# Helix and strand contacts in a minibinder interface

The target was an excisionase-family DNA binding domain-containing protein from Janthinobacterium.

Target sequence: MSNVIDRLENKEDLELAKAAQRCLVSALDHSRAVQIAVLEEGAQDLGDAPLLRLPPNVLRLFADVLGTLAQGKAVTVMPKEHDVTTQEAAMYLNMSRPYLVRLLEAGKIPHHKVGTHRRLRFEDVVQYKDERKRRSQQALQALADQAQELELGY

Starting minibinder: DNIYIIFYFPSDFSSEDAEYQKKIIKELRNSLKEMDPLLKKLEEFEDELSSEERAELIAKLLKIFIKAILKVGRAIKKYQKKKKKKQ

A model of the two together, with the target as the first chain:
Amino acid sequence: MSNVIDRLENKEDLELAKAAQRCLVSALDHSRAVQIAVLEEGAQDLGDAPLLRLPPNVLRLFADVLGTLAQGKAVTVMPKEHDVTTQEAAMYLNMSRPYLVRLLEAGKIPHHKVGTHRRLRFEDVVQYKDERKRRSQQALQALADQAQELELGY
Amino acid sequence: DNIYIIFYFPSDFSSEDAEYQKKIIKELRNSLKEMDPLLKKLEEFEDELSSEERAELIAKLLKIFIKAILKVGRAIKKYQKKKKKKQ
């Protein structure tokens, strides 16, 4: 419960979350630390105003959370070692549960059993998703390279 | 090489609105002061924190930040509506 950020329920808050998300994404394009301050109108400099420094990885996290809240969804913050069920992992990977079970039985993703139930560490599920994306990009590049060679060869 | 996100608030709109604005600015500055040590702990003690402790710190940071951003946004919209009606 303490790791749950409740959904935003009114339209104004959803719009504000989206606007804030856009601001943070813009700052991320510069790959720089961002400092946040609150100033009164007419201030000429930062003076003694408190500053909040946000590293880029924190900015990225905040932007992702704001984007999710802007969709009307709640956010749960979980440790990387958190175990997930096969159903939860299948949902994260955007595949059917039976297909995921086939991957587990083929040894493609690390898993363990708690009683009769299969469990996966969330970090292993994330790693598989990232590896799948990398393989797809490599396959697309290989097809593009082959097409280019055929054009030149002909 | 610093990028600043700065929220400017009118310092004097009316006596009643000025007191409300002062309260909001104070609360937002206190939110930034509250977040700073949490961010430093997350960055400086990364290897000493368990994953569960990191998740709790991140959730706390997010709650403070989102509350502050929404409060600022509502306050700005309220004053924008007031300006429109005066015109």

All structures were computed, and each effect came from comparing predicted interfaces rather than from measurement.

## The binder's strand and first helix

The first step changed F to D at position 9, L to V at 39, I to Q at 58 and L to M at 61. Predicted affinity decreased sharply. Binder F9 had rested on target V38, binder L39 on target L52, L54 and V58, and binder I58 on target V77. The variant could not be placed reliably, so lost hydrophobic packing is only an inference.

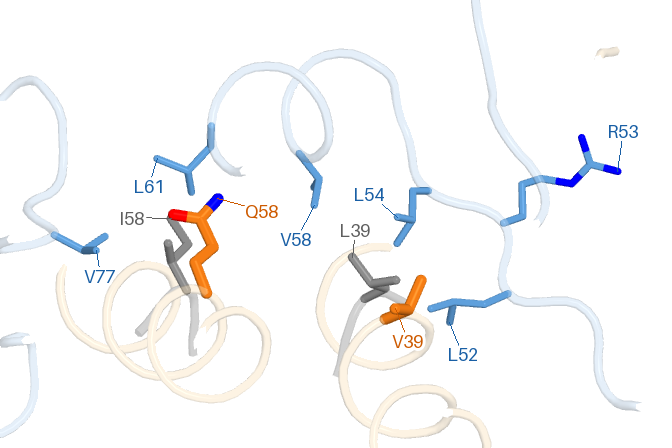
L to V at 39 and I to Q at 58 near target L54, V58 and V77, with old side chains gray, new ones orange and target residues blue. These views use one predicted model apiece and draw its polar contacts as dashes; a bond that most other predictions lack is treated as absent in the text.

The next step changed F to L at position 9, L to F at 32 and D to Q at 36. Predicted binding was stronger, and this became the parent sequence. Binder L9 preserved the packing and backbone hydrogen bonds of F9. The larger F32 traded target A37 for P50 and L51, while binder Q36 settled against target L52. Fuller coverage of this nonpolar patch may explain the gain.

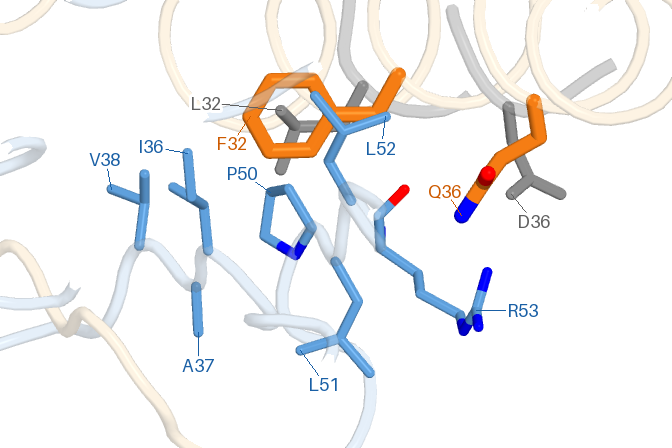
L to F at 32 and D to Q at 36, beside target I36, P50, L51 and L52.

## The second helix and the target's N-terminal region

Changing P to R at position 10, L to V at 61 and K to Y at 77 was expected to hurt considerably. Binder Y77 still touched target E12 but lacked the lysine's salt bridge to target E15, a plausible cost. Binder V61 lay against target F62, while position 10 remained marginal to the interface.

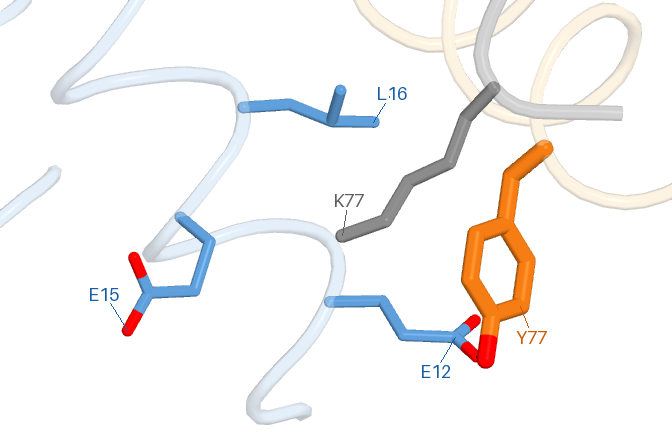
K to Y at 77, with target E12, E15 and L16.

With I to L at position 25, K to R at 63 and K to A at 84, predicted affinity was essentially unchanged, and the parent sequence stayed. Binder L25 additionally reached target V38 and E40, and binder R63 added a hydrogen bond to the backbone of target V4. These extra contacts brought no evident net benefit.

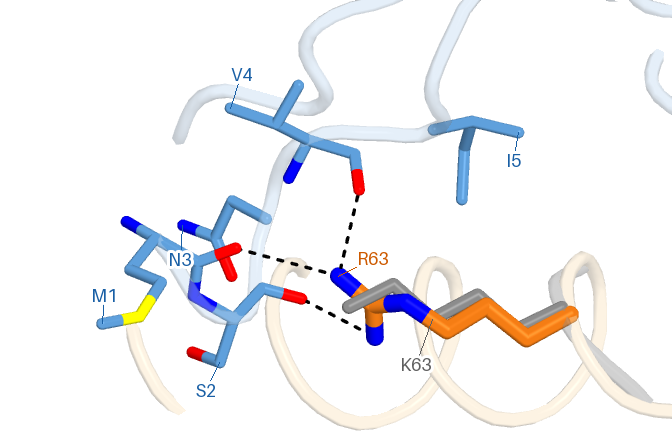
K to R at 63, alongside target S2, V4 and I5.

## The paired strands and their surroundings

One step combined I to Q at position 3, Y to V at 4, L to N at 39 and K to F at 63. The result was expected to be a much weaker binder. No dependable arrangement emerged. Possible costs included placing polar asparagine against target L52, L54 and V58, and removing the lysine's hydrogen bond to target S2.

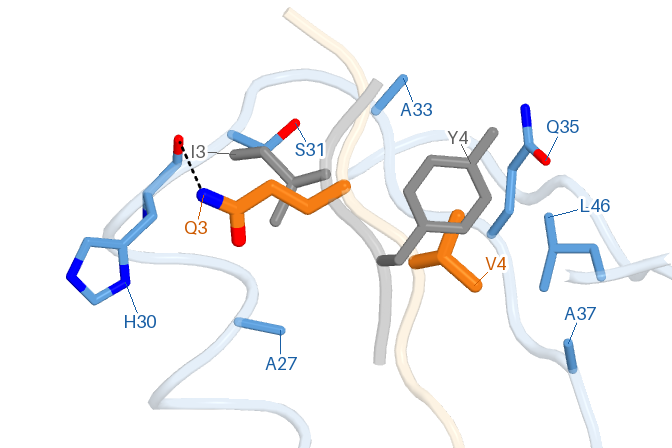
I to Q at 3 and Y to V at 4, near target H30, Q35 and L46.

For Y to Q at position 4, L to H at 9 and I to L at 69, the predicted effect was strongly negative. Binder Q4 lost the tyrosine's contact with target L46, and binder H9 kept neither the packing against target V38 nor the backbone bonds to target L39 and E41. Binder L69 added target L66, but a loosened strand probably mattered more.

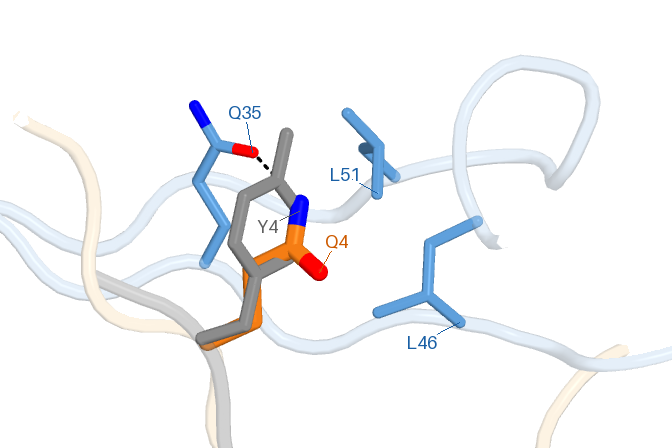
Y to Q at 4, with target Q35, L46 and L51.

Next came I to P at position 3, A to K at 18, Q to R at 21 and L to I at 28. Predicted affinity increased, and all four edits entered the parent sequence. Binder R21 formed a salt bridge with target E40, which glutamine had merely touched. Binder P3 packed less widely but kept the backbone bond to target Q35. The new charge pair may have contributed, although no edit was isolated.

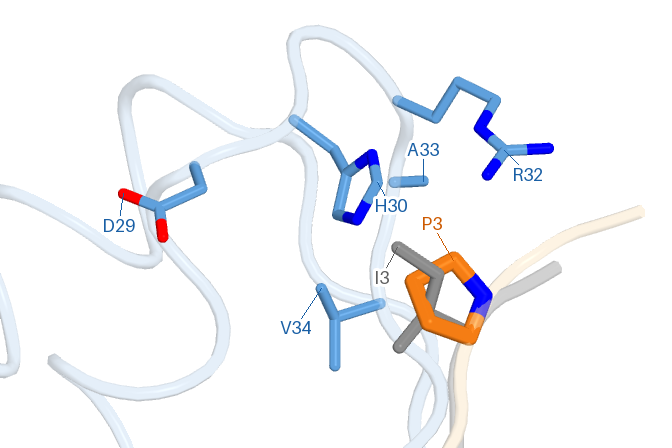
I to P at 3, beside target D29, R32 and V34.

Changing P to K at position 3, I to L at 28, I to L at 66 and L to F at 70 made predicted binding weaker. Binder K3 exchanged target R32 for A27 and V34, and binder F70 exchanged target D13 for L8 and A17. Nearby, binder I69 and V72 lost contacts, suggesting that the second helix sat less well.

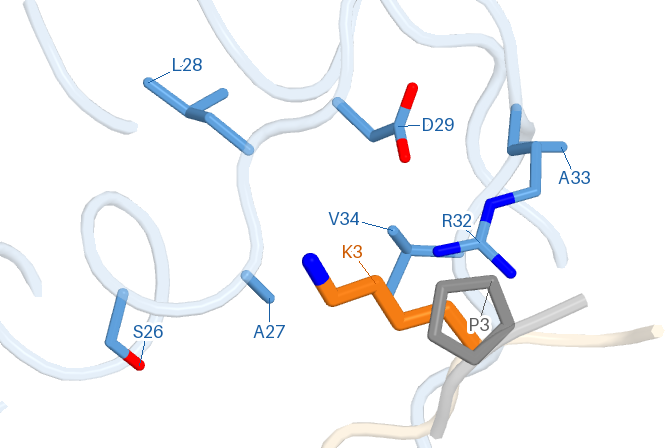
P to K at 3, near target A27, R32 and V34.

## The helical faces

The step with S to T at position 14, E to M at 43 and D to G at 47 had a roughly neutral predicted effect and was not retained. Binder M43 gave up a salt bridge to target R53 while still touching target P55, so that bridge appeared dispensable. Positions 14 and 47 made no lasting target contact.

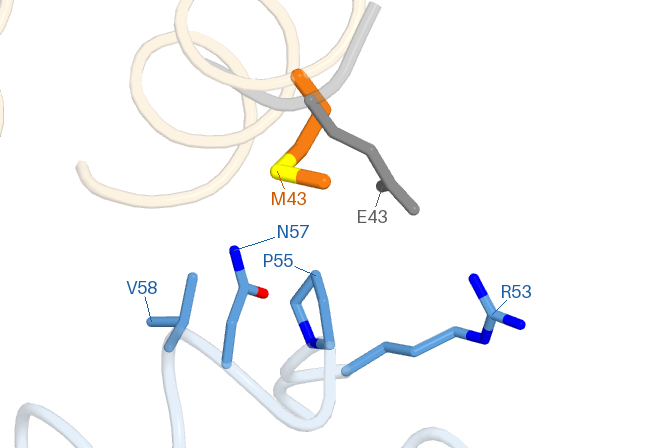
E to M at 43, with target R53 and P55.

After P to H at position 10, I to L at 69 and L to V at 70, predicted affinity decreased steeply. Binder H10 gained a hydrogen bond to target E41, but the shorter V70 no longer reached target L16. Binder F65, V72 and R74 also lost packing, which points to a poorer fit along the second helix.

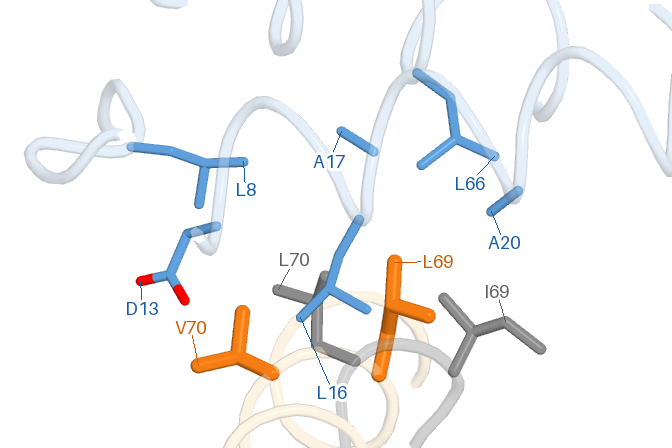
L to V at 70 and I to L at 69, facing target D13, L16 and A20.

## Hydrophobic contacts of the strand and helices

Combining I to A at position 5, L to E at 9, S to K at 51 and K to Q at 63 was expected to hurt greatly. Binder A5 kept its backbone bonds but lost the isoleucine's packing against target L24, A27, V34 and I36. Charged E9 left target V38 and lost its backbone pairing. Both changes likely weakened the strand's hold.

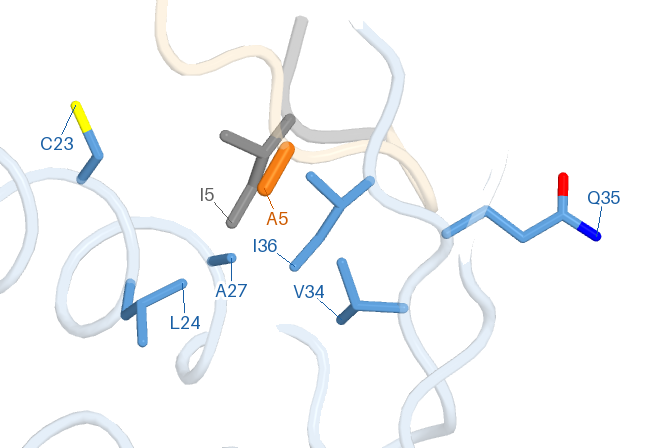
I to A at 5, among target L24, A27, V34 and I36.

Predicted binding held about level with N to P at position 2, Q to S at 36, L to I at 39 and A to V at 59, and the parent sequence was kept. Binder S36 lost a hydrogen bond to the backbone of target L51. Binder I39 retained target L52 and swapped target L54 and V58 for P55, suggesting tolerance for a similarly sized hydrophobic residue.

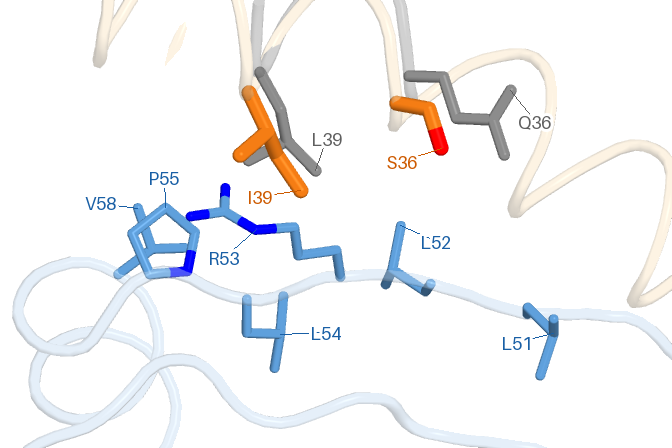
L to I at 39 and Q to S at 36, beside target L51, L52, L54 and P55.

Another step changed I to A at position 5, R to M at 21 and A to V at 55. The predicted effect was negative. Binder A5 again offered only backbone bonds, and the salt bridge to target E40 disappeared. A new contact between binder V55 and target N3 apparently did not compensate.

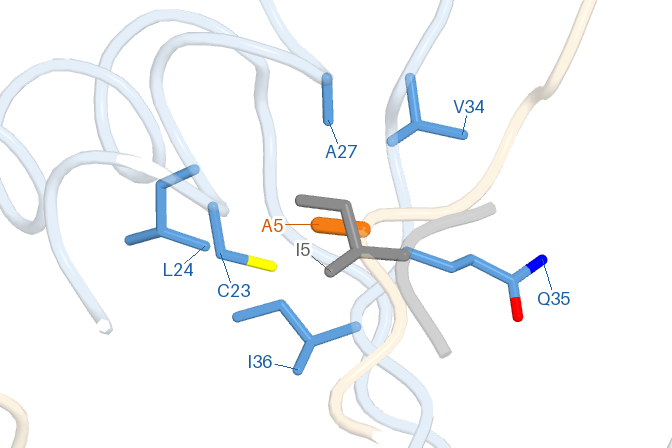
I to A at 5, with target C23, L24, V34 and I36.

Changing I to L at position 25, L to I at 62 and Y to L at 79 was expected to help, and the edits were carried forward. Binder I62 kept the same target partners, I5, F62 and V65, while binder I66 gained target V65 and L66. Binder L25 again reached target V38 and E40, but had done so earlier without net benefit, and position 79 had no stable partner. The contacts did not single out a cause.

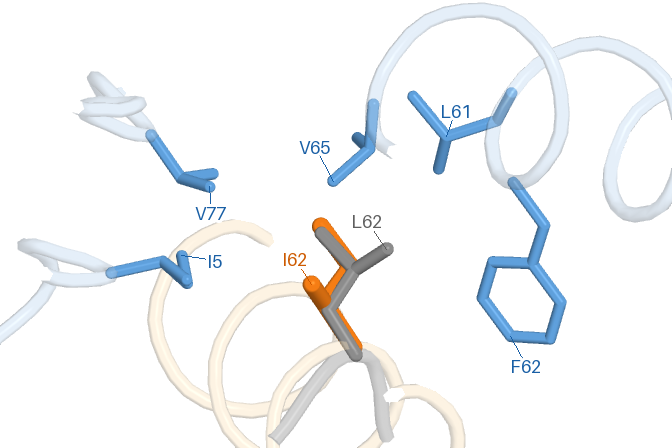
L to I at 62, against target I5, F62 and V65.

With N to Y at position 2, Y to M at 8 and G to L at 73, predicted affinity barely moved, and the edits were set aside. Binder Y2 added target Q35 and R53, binder M8 added target E40 and E41, and binder L73 met target L16 and A20. The contacts did not explain why this broader coverage brought no gain.

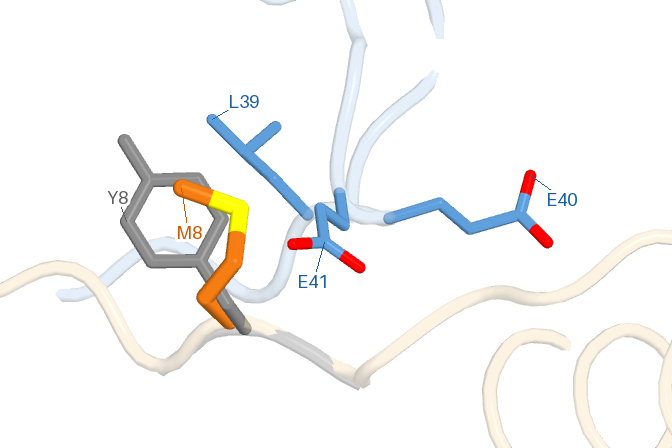
Y to M at 8, along target L39, E40 and E41.

## The interface as a whole

The best design, expected to be a much stronger binder than the starting one, was: DNPYIIFYLPSDFSSEDKEYRKKILKEIRNSFKEMQPLLKKLEEFEDELSSEERAELIAKLIKIFIKAILKVGRAIKKLQKKKKKKQ

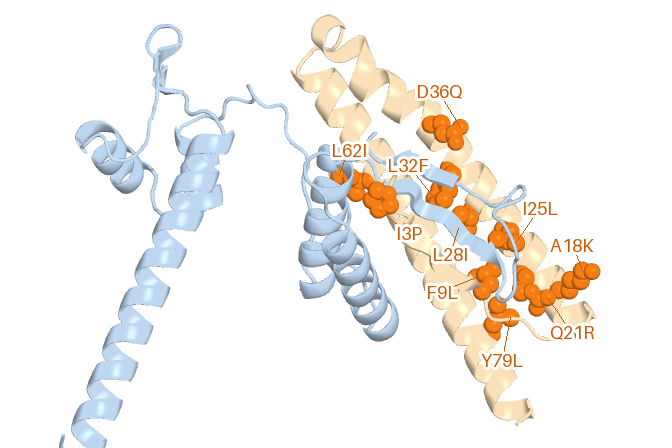
The final complex, with the target pale blue, the binder pale orange and side chains that differ from the start as orange spheres.

The predictions favored a binder strand paired with target residues 35 to 41 and supported by sizeable hydrophobic side chains: isoleucine at position 5 and leucine or phenylalanine at 9. On the binder's helices, they favored nonpolar packing from F32, leucine or isoleucine at 39, and I62, F65, I66 and L70. Binder R21, R74 and K77 supplied positive charges for target E40, D13 and E15, respectively.

Because edits always came in groups, the cautions are inferences. The predictions disfavored designs with alanine at 5, polar or charged residues at 9, valine or asparagine at 39, or the replacements tried for binder P10, I69, L70 and K77. Keeping the hydrophobic anchors and strand pairing appeared to matter more than adding contacts.